# Minibinder variants against enamine/imine deaminase

The target is enamine/imine deaminase.

Target sequence: MSTPSDKPHIEPVQPEGWAPAKGYSNGMVSHGGRTVWVAGQIAWDEQQRLVGRGDFQAQFRQALENVRAVVEAAGGEPWHLVRLTIYVSDKRDYLADLKAIGTIYRDVLGRHFPAMALVQVADLLEEGALVEIEGTAVLPD

Starting binder: SLEEKKEEFRRFIKELQEELEKEIPPEKHKILRNYAGLVASGYPEESQNGPGIPMNLEDALMNAEMWLRRFVGEEIAEKFIKKVREYLESQ

Computed backbone of the complex, before any changes:
């Protein structure tokens, strides 16, 4: 296998013939680079005070911003994200206004859709948290 | 009808994809097909599937542009976008 000189350090992948993955990637491959492991982010501010209590959309925005902030602190950019896992306490909060969710995501991370999982869990550890987002980014060398 | 417009758009994208494949090496055809398919599936309504973030057609188009530029080349990515926008403007 040749080493392409122009190949970006990350690339999306899916099996041939699969239906389109709308709003996510079935997989992401990295070629070298530095891995940033982003701990689960809830809608805390810098002082660990919950932002947007009772407001799923506000919490979704803040949690995404916190993921972005960690990636940026490592010297990365949103398109370096290869994986997001989104935990919600009630998936109906996410589904209630998909247009708003799309707008928020685009505002915070842009039109970059890494490999993803979104799942409802029985509960989130922090009282009042409605969403938790963990991620992985790969920065170029 | 809406269904007829969806079918016409999918056909347009398929034809555009096949034309562009003539200009690029075979190893790049798979990523072009993947993102052309994504764009074709996004017309005209916002949608998502699986764990996906809801995206409208513009989101699909710009996402496709980003990866086509990186893996197929700037010229092909720009041609794809231009042709799709011209189609949409003619509707």
């Amino acid at each position: 296998m040749s080493t392409p000189s122009d190949k970006p350090h990350i690339e999306p992948v899916q099996p041939e013939g699969w239906a389109p993955a709308k709003g996510y990637s079935n997989g992401m491959v990295s070629h070298g680079g530095r891995t940033v492991w982003v701990a689960g982010q809830i809608a805390w501010d810098e002082q660990q005070r919950l932002v947007g209590r009772g407001d799923f959309q506000a919490q979704f925005r803040q949690a995404l911003e916190n993921v972005r902030a960690v990636v940026e602190a490592a010297g990365g950019e949103p398109w370096h994200l290869v994986r997001l896992t989104i935990y919600v306490s009630d998936k109906r909060d996410y589904l209630a206004d998909l247009k708003a969710i799309g707008t928020i995501y685009r505002d915070v991370l842009g039109r970059h859709f890494p490999a993803m999982a979104l799942v409802q869990v029985a509960d989130l550890l922090e009282e009042g948290a409605l969403v938790e987002i963990e991620g992985t980014a790969v920065l170029p060398d | 009808s809406l269904e007829e417009k969806k079918e016409e758009f999918r056909r347009f994208i398929k034809e555009l994809q096949e034309e562009l494949e003539k200009e690029i090496p075979p190893e790049k055809h798979k990523i072009l097909r993947n993102y052309a398919g994504l764009v074709a599936s996004g017309y005209p309504e916002e949608s998502q599937n699986g764990p996906g973030i809801p995206m409208n057609l513009e989101d699909a188009l710009m996402n496709a542009e980003m990866w086509l530029r990186r893996f197929v080349g700037e010229e092909i990515a720009e041609k794809f976008i231009k042709k799709v926008r011209e189609y949409l403007e003619s509707q």

All structures and binding effects described here come from computation, and none is an experimental measurement.

## 1. Binder positions 46 and 59

The first variant has arginine in place of Glu46, which lies against target Lys99, and glutamate in place of Asp59, which forms salt bridges with target Arg106 and Arg111. It ranks far worse than the start. No reliable pose emerges, so contacts cannot explain the result, although arginine near Lys99 could be repelled.

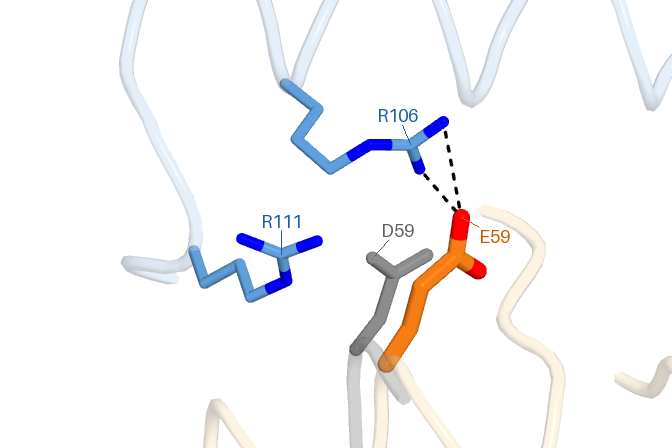
Glutamate in place of Asp59 near target Arg106 and Arg111, with the old side chain gray, the new one orange and target residues blue. These views use one predicted model apiece and draw its polar contacts as dashes; a bond that most other predictions lack is treated as absent in the text.

## 2. Binder positions 33 and 63

Histidine goes in place of Arg33, which pairs with target Glu16, and glutamine in place of Asn63, which hydrogen-bonds to the target's Arg111 backbone. The variant scores below the starting design. Both polar links disappear, and either loss could be responsible, though Gln63 still touches target Phe113.

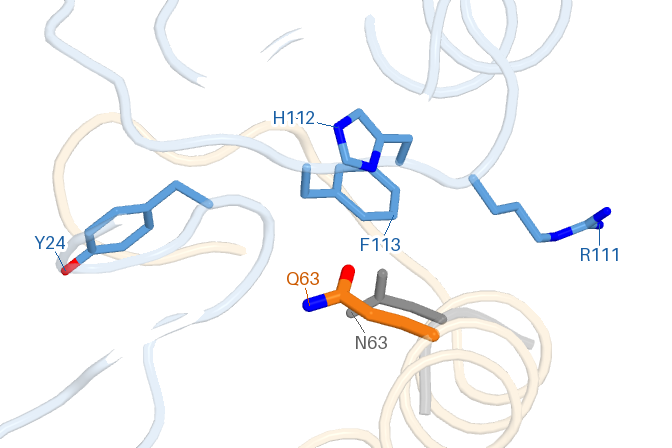
Glutamine in place of Asn63, with target Arg111, His112 and Phe113.

## 3. Binder positions 49 and 62

This variant has leucine in place of Asn49, a loop residue hydrogen-bonded to the target backbone at Pro20 and Lys22, and aspartate in place of Met62, which rests on target Arg111. The pair is predicted to be deleterious. Asp62 gains a salt bridge to Arg111, but this apparently cannot offset the hydrogen bonds that leucine's nonpolar side chain gives up.

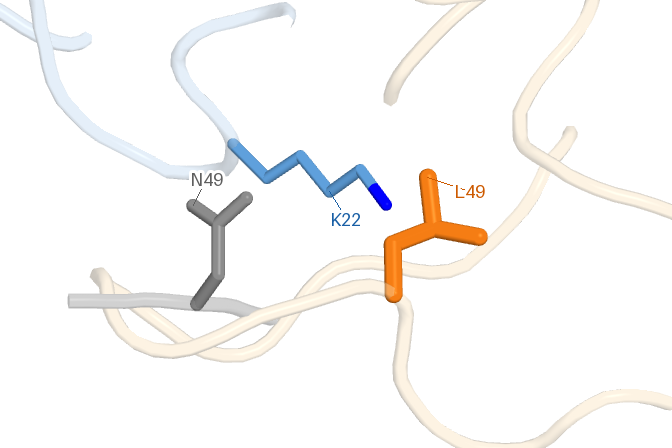
Leucine in place of Asn49 beside target Lys22, with the old binder overlaid on the new pose.

## 4. Binder positions 38 and 54

Methionine is tried in place of Leu38, which contacts target Pro20 and Lys22, with leucine in place of Pro54, which meets target Leu98, Ile101 and Gly102. The variant ranks worse. Met38 only grazes the target, while Leu54 touches Leu98 and Lys99 and makes a backbone hydrogen bond to Arg106. Looser packing at 38 may contribute, as may hydrogen bonds lost by binder Ser47 and Gly52.

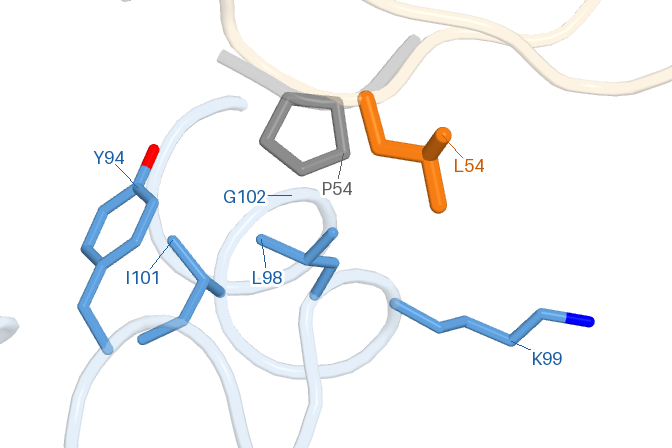
Leucine in place of Pro54, with target Leu98, Lys99, Ile101 and Gly102.

## 5. Binder positions 49 and 63

Here serine stands in place of Asn49 and glutamine in place of Asn63, changing two residues that hydrogen-bond to the target backbone. The combination is predicted to be harmful. Ser49 bonds to target Lys22 but not Pro20, and Gln63 again misses target Arg111. Asparagine's length probably suits these sites better.

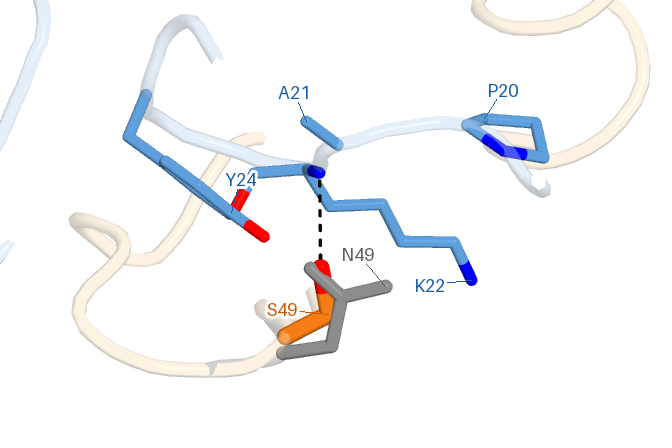
Serine in place of Asn49, with target Pro20, Ala21 and Lys22.

## 6. Binder positions 30 and 34

The second helix receives arginine in place of Lys30 and methionine in place of Asn34, both of which only brush the target around Gln14. This variant scores above the start and becomes the running best. Arg30 forms a salt bridge with target Glu11 and a hydrogen bond to the Pro12 backbone, while Met34 lies along Pro12, Val13 and Gln14. Together they probably secure a previously underused target strand.

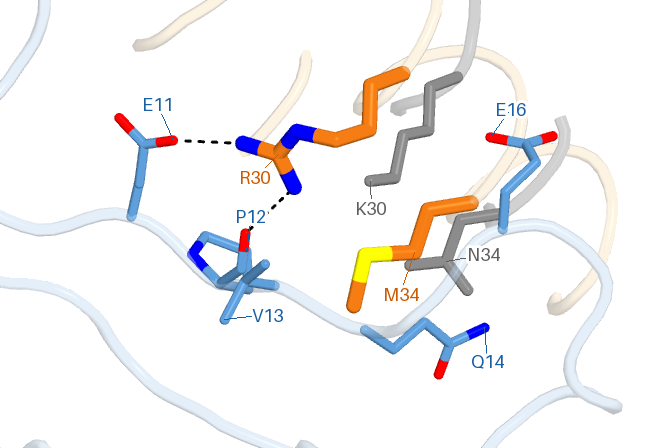
Arginine in place of Lys30 and methionine in place of Asn34, along target Glu11 to Gln14.

## 7. Binder positions 31 and 75

The mutations are methionine in place of Ile31, which touches target Pro12, and glycine in place of Glu75, which has no lasting target contact. They are predicted to be neutral and are not kept. Met31 preserves the Pro12 contact, suggesting that either hydrophobic side chain serves, although binder Arg30 loses its hydrogen bond.

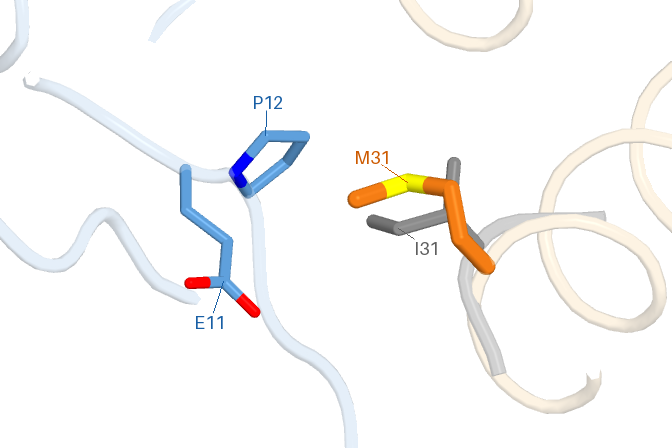
Methionine in place of Ile31, with target Glu11 and Pro12.

## 8. Binder positions 54 and 75

This variant carries isoleucine in place of Pro54, now against target Leu98 and Gly102, and phenylalanine in place of the noncontacting Glu75. It ranks about level with the running best, which stays. Ile54 keeps Leu98 and adds a backbone hydrogen bond to target Arg106, perhaps balanced by lost packing elsewhere. Phe75 makes no steady contact.

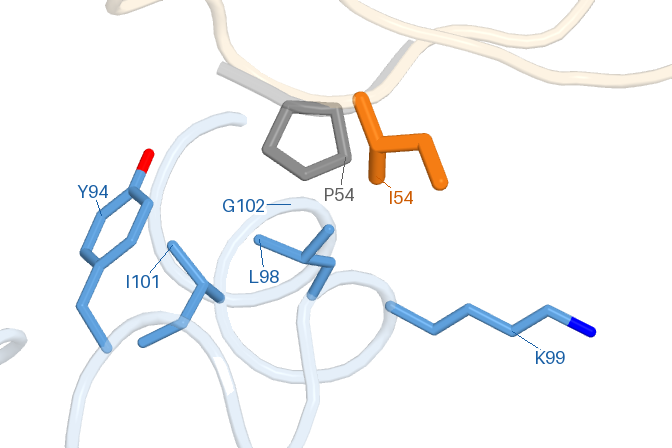
Isoleucine in place of Pro54, with target Leu98 and Gly102.

## 9. Binder positions 17 and 34

Leucine goes in place of Gln17, which is off the interface, and asparagine in place of Met34, which covers target Pro12 to Gln14. The result scores below the running best. Asn34 hardly reaches Gln14, and binder Arg30 loses both polar links, suggesting that methionine also helps position that arginine.

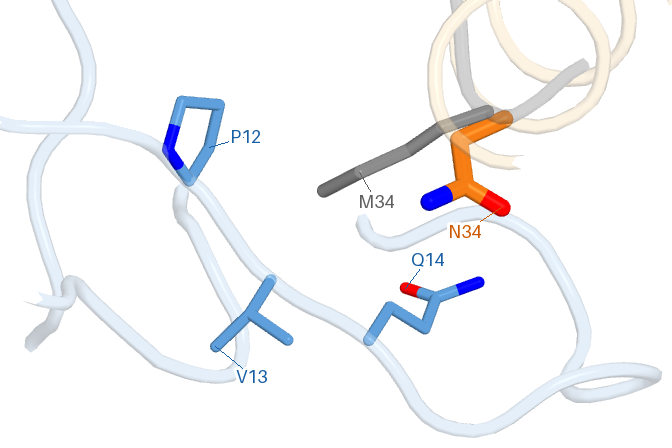
Asparagine in place of Met34, with target Pro12, Val13 and Gln14.

## 10. Binder positions 44 and 54

Two loop prolines change, with lysine in place of the noncontacting Pro44 and leucine in place of Pro54, beside target Leu98 and Gly102. The pair is predicted to be beneficial and gives the new running best. Lys44 stays clear of the target. Leu54 contacts target Leu98 and Lys99 and makes the Arg106 backbone hydrogen bond, plausibly helped by an amide hydrogen that proline lacks. It did the same in variant 4, however, so the accompanying mutations evidently matter.

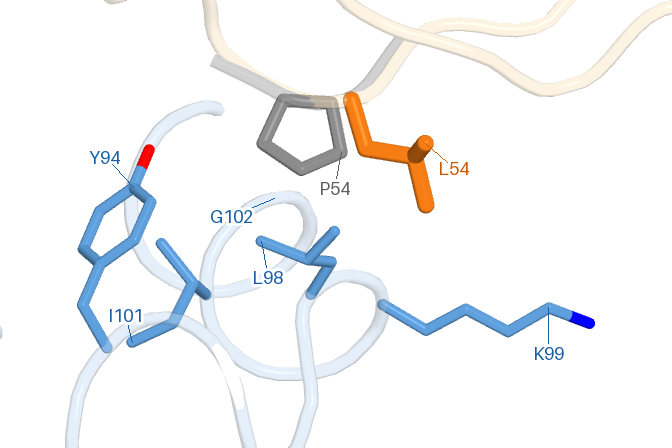
Leucine in place of Pro54, with target Leu98, Lys99 and Gly102.

## 11. Binder positions 46 and 49

Arginine is placed in place of Glu46, now salt-bridged to target Lys99, and phenylalanine in place of Asn49, bonded to the target's Pro20 and Lys22 backbone. The variant ranks far worse. Arg46 sits near the like-charged target Arg106, and Phe49 touches Lys22 without hydrogen bonding. Repulsion and lost anchoring probably combine.

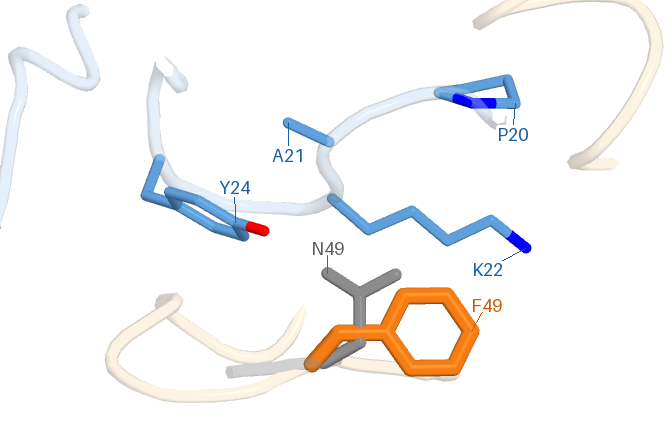
Phenylalanine in place of Asn49, with target Pro20, Ala21 and Lys22.

## 12. Binder positions 42 and 48

The loop takes isoleucine in place of Gly42, which lacks a steady target contact, and asparagine in place of Gln48, which touches target Leu98. This ranks better, and both mutations join the running best. Ile42 makes no lasting contact, Asn48 only skims target Lys22 and Leu98, and binder Ser41 gains contact with target Pro20. These small changes do not clearly explain the gain.

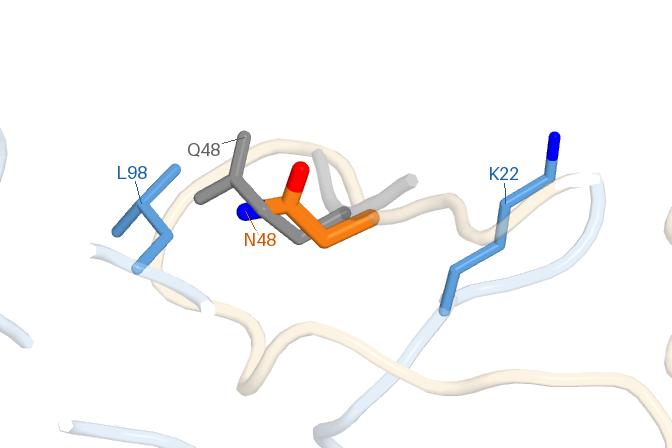
Asparagine in place of Gln48, with target Lys22 and Leu98.

## 13. Binder positions 55 and 70

This variant has glutamine in place of Met55, which nestles against target Lys22, Gly23 and Phe113, and isoleucine in place of Arg70, which lies on target Trp79. It is predicted to be strongly deleterious. Gln55 makes only faint contacts, and Ile70 trades Trp79 for target Pro8. Weaker packing on both aromatic residues is a likely cause.

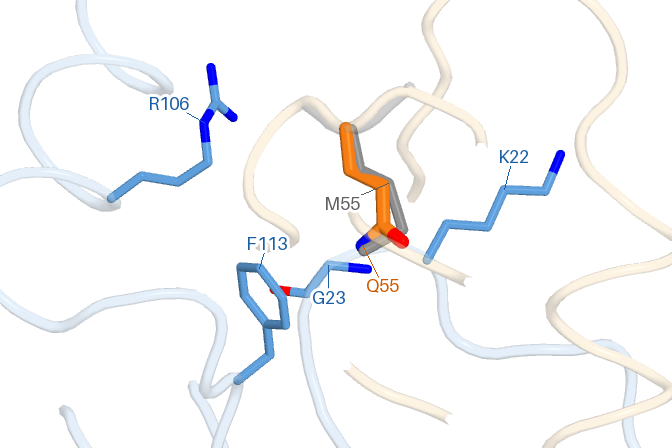
Glutamine in place of Met55, with target Lys22, Gly23, Arg106 and Phe113.

## 14. Binder positions 48 and 56

Valine is tried in place of Asn48, which grazes target Lys22 and Leu98, with aspartate in place of the noncontacting Asn56. The changes are predicted to be harmless but bring no gain and are dropped. Val48 is equally peripheral and Asp56 finds no partner, which probably explains the tolerance.

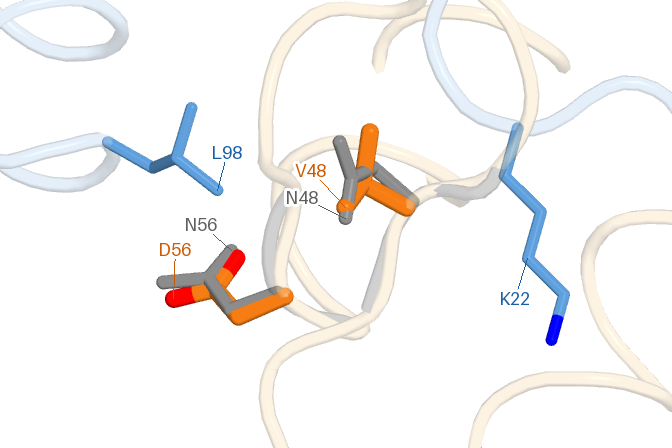
Valine in place of Asn48, with target Lys22 and Leu98.

## 15. Binder positions 54 and 59

Glutamate goes in place of Leu54, which contacts target Leu98, Lys99 and Arg106, and valine in place of Asp59, the partner of target Arg106 and Arg111. The variant scores far below the running best. Glu54 gains a salt bridge to Arg106, but Val59 cannot pair with either arginine, and binder Ser47 and Asn49 lose hydrogen bonds. The relocated charge appears to be a poor substitute.

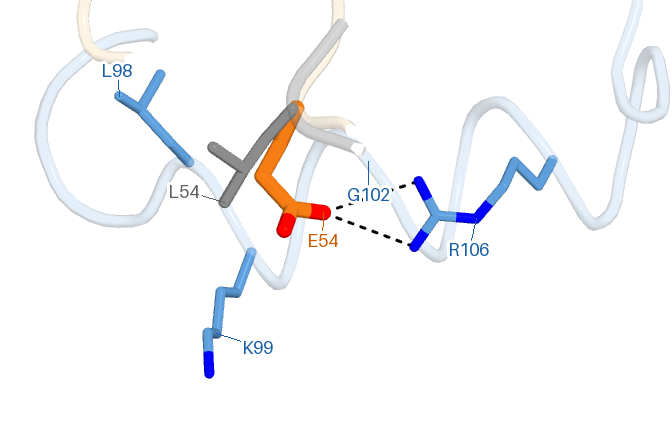
Glutamate in place of Leu54, with target Leu98, Lys99 and Arg106.

## 16. Binder positions 38 and 49

Two residues contacting target Pro20 and Lys22 change, with tryptophan in place of Leu38 and tyrosine in place of Asn49. The pair is predicted to be very harmful. Trp38 meets target Pro20 and Ala21, Tyr49 bonds to Lys22 only through its backbone, and binder Met55 leaves target Gly23 and Phe113. The bulky rings may push the binder loop out of position.

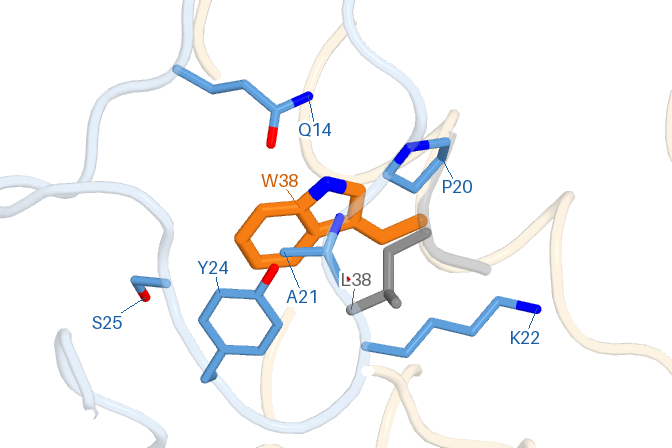
Tryptophan in place of Leu38, with target Pro20, Ala21 and Lys22.

## 17. Binder positions 49 and 59

Serine stands in place of Asn49, the link to target Pro20 and Lys22, and glutamine in place of Asp59, which bridges target Arg106 and Arg111. The variant ranks worse. Ser49 again misses Pro20, and uncharged Gln59 touches Arg106 without either salt bridge. Both losses probably contribute.

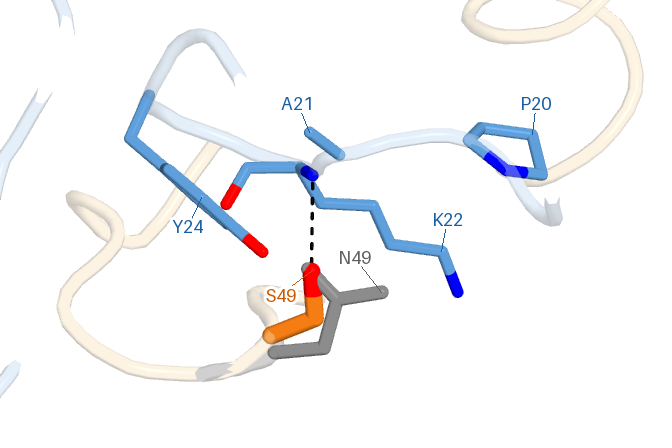
Serine in place of Asn49, with target Pro20, Lys22 and Tyr24.

## 18. Binder positions 30 and 33

The mutations are isoleucine in place of Arg30 and phenylalanine in place of Arg33, whose partners are target Glu11 and Glu16, respectively. The variant scores below the running best. Ile30 scarcely meets the target, and Phe33 rests on target Gly17. Hydrophobic side chains seem unable to make up for the salt bridges on this acidic stretch.

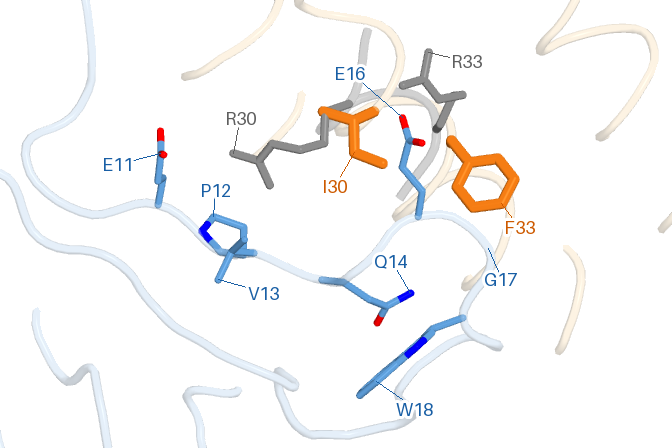
Isoleucine in place of Arg30 and phenylalanine in place of Arg33, with target Glu11, Glu16 and Gly17.

## Best design and target preferences

Variant 12 is the best overall, ranking far better than the start with a confidently predicted interface. It carries Arg30, Met34, Ile42, Lys44, Asn48 and Leu54.

Final binder: SLEEKKEEFRRFIKELQEELEKEIPPEKHRILRMYAGLVASIYKEESNNGPGILMNLEDALMNAEMWLRRFVGEEIAEKFIKKVREYLESQ

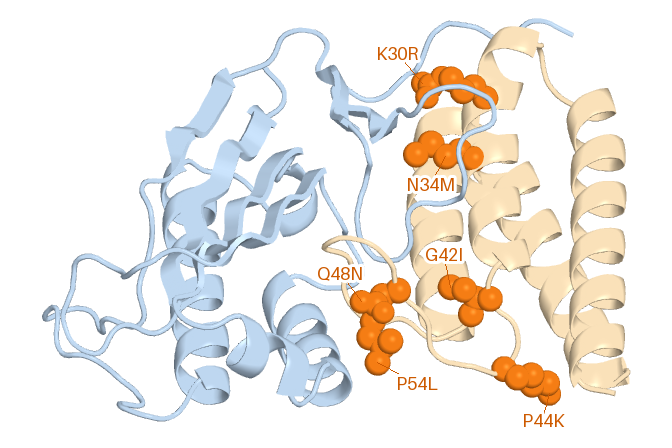
The final complex, with the target pale blue, the binder pale orange and side chains that differ from the start as orange spheres.

Because mutations come in pairs, individual roles are inferred. The predictions favor complementary charges: binder arginines at 30 and 33 for target Glu11 and Glu16, aspartate at 59 for target Arg106 and Arg111, and glutamate at 46 near target Lys99. They also favor asparagines at 49 and 63 for hydrogen bonding to the target backbone.

For packing, the predictions favor Met34 along target Pro12 to Gln14, Leu38 on target Pro20, Leu54 beside target Leu98 and Met55 against target Phe113. Binder Pro51, Ile53, Trp67 and Phe71 also make extensive contacts but remain untested, while positions 31, 48, 56 and 75 appear tolerant. The changes to avoid are positive charge at 46, removal of the charges at 30, 33 or 59, bulky rings at 38 and 49, and polar replacements for the methionines at 34 and 55.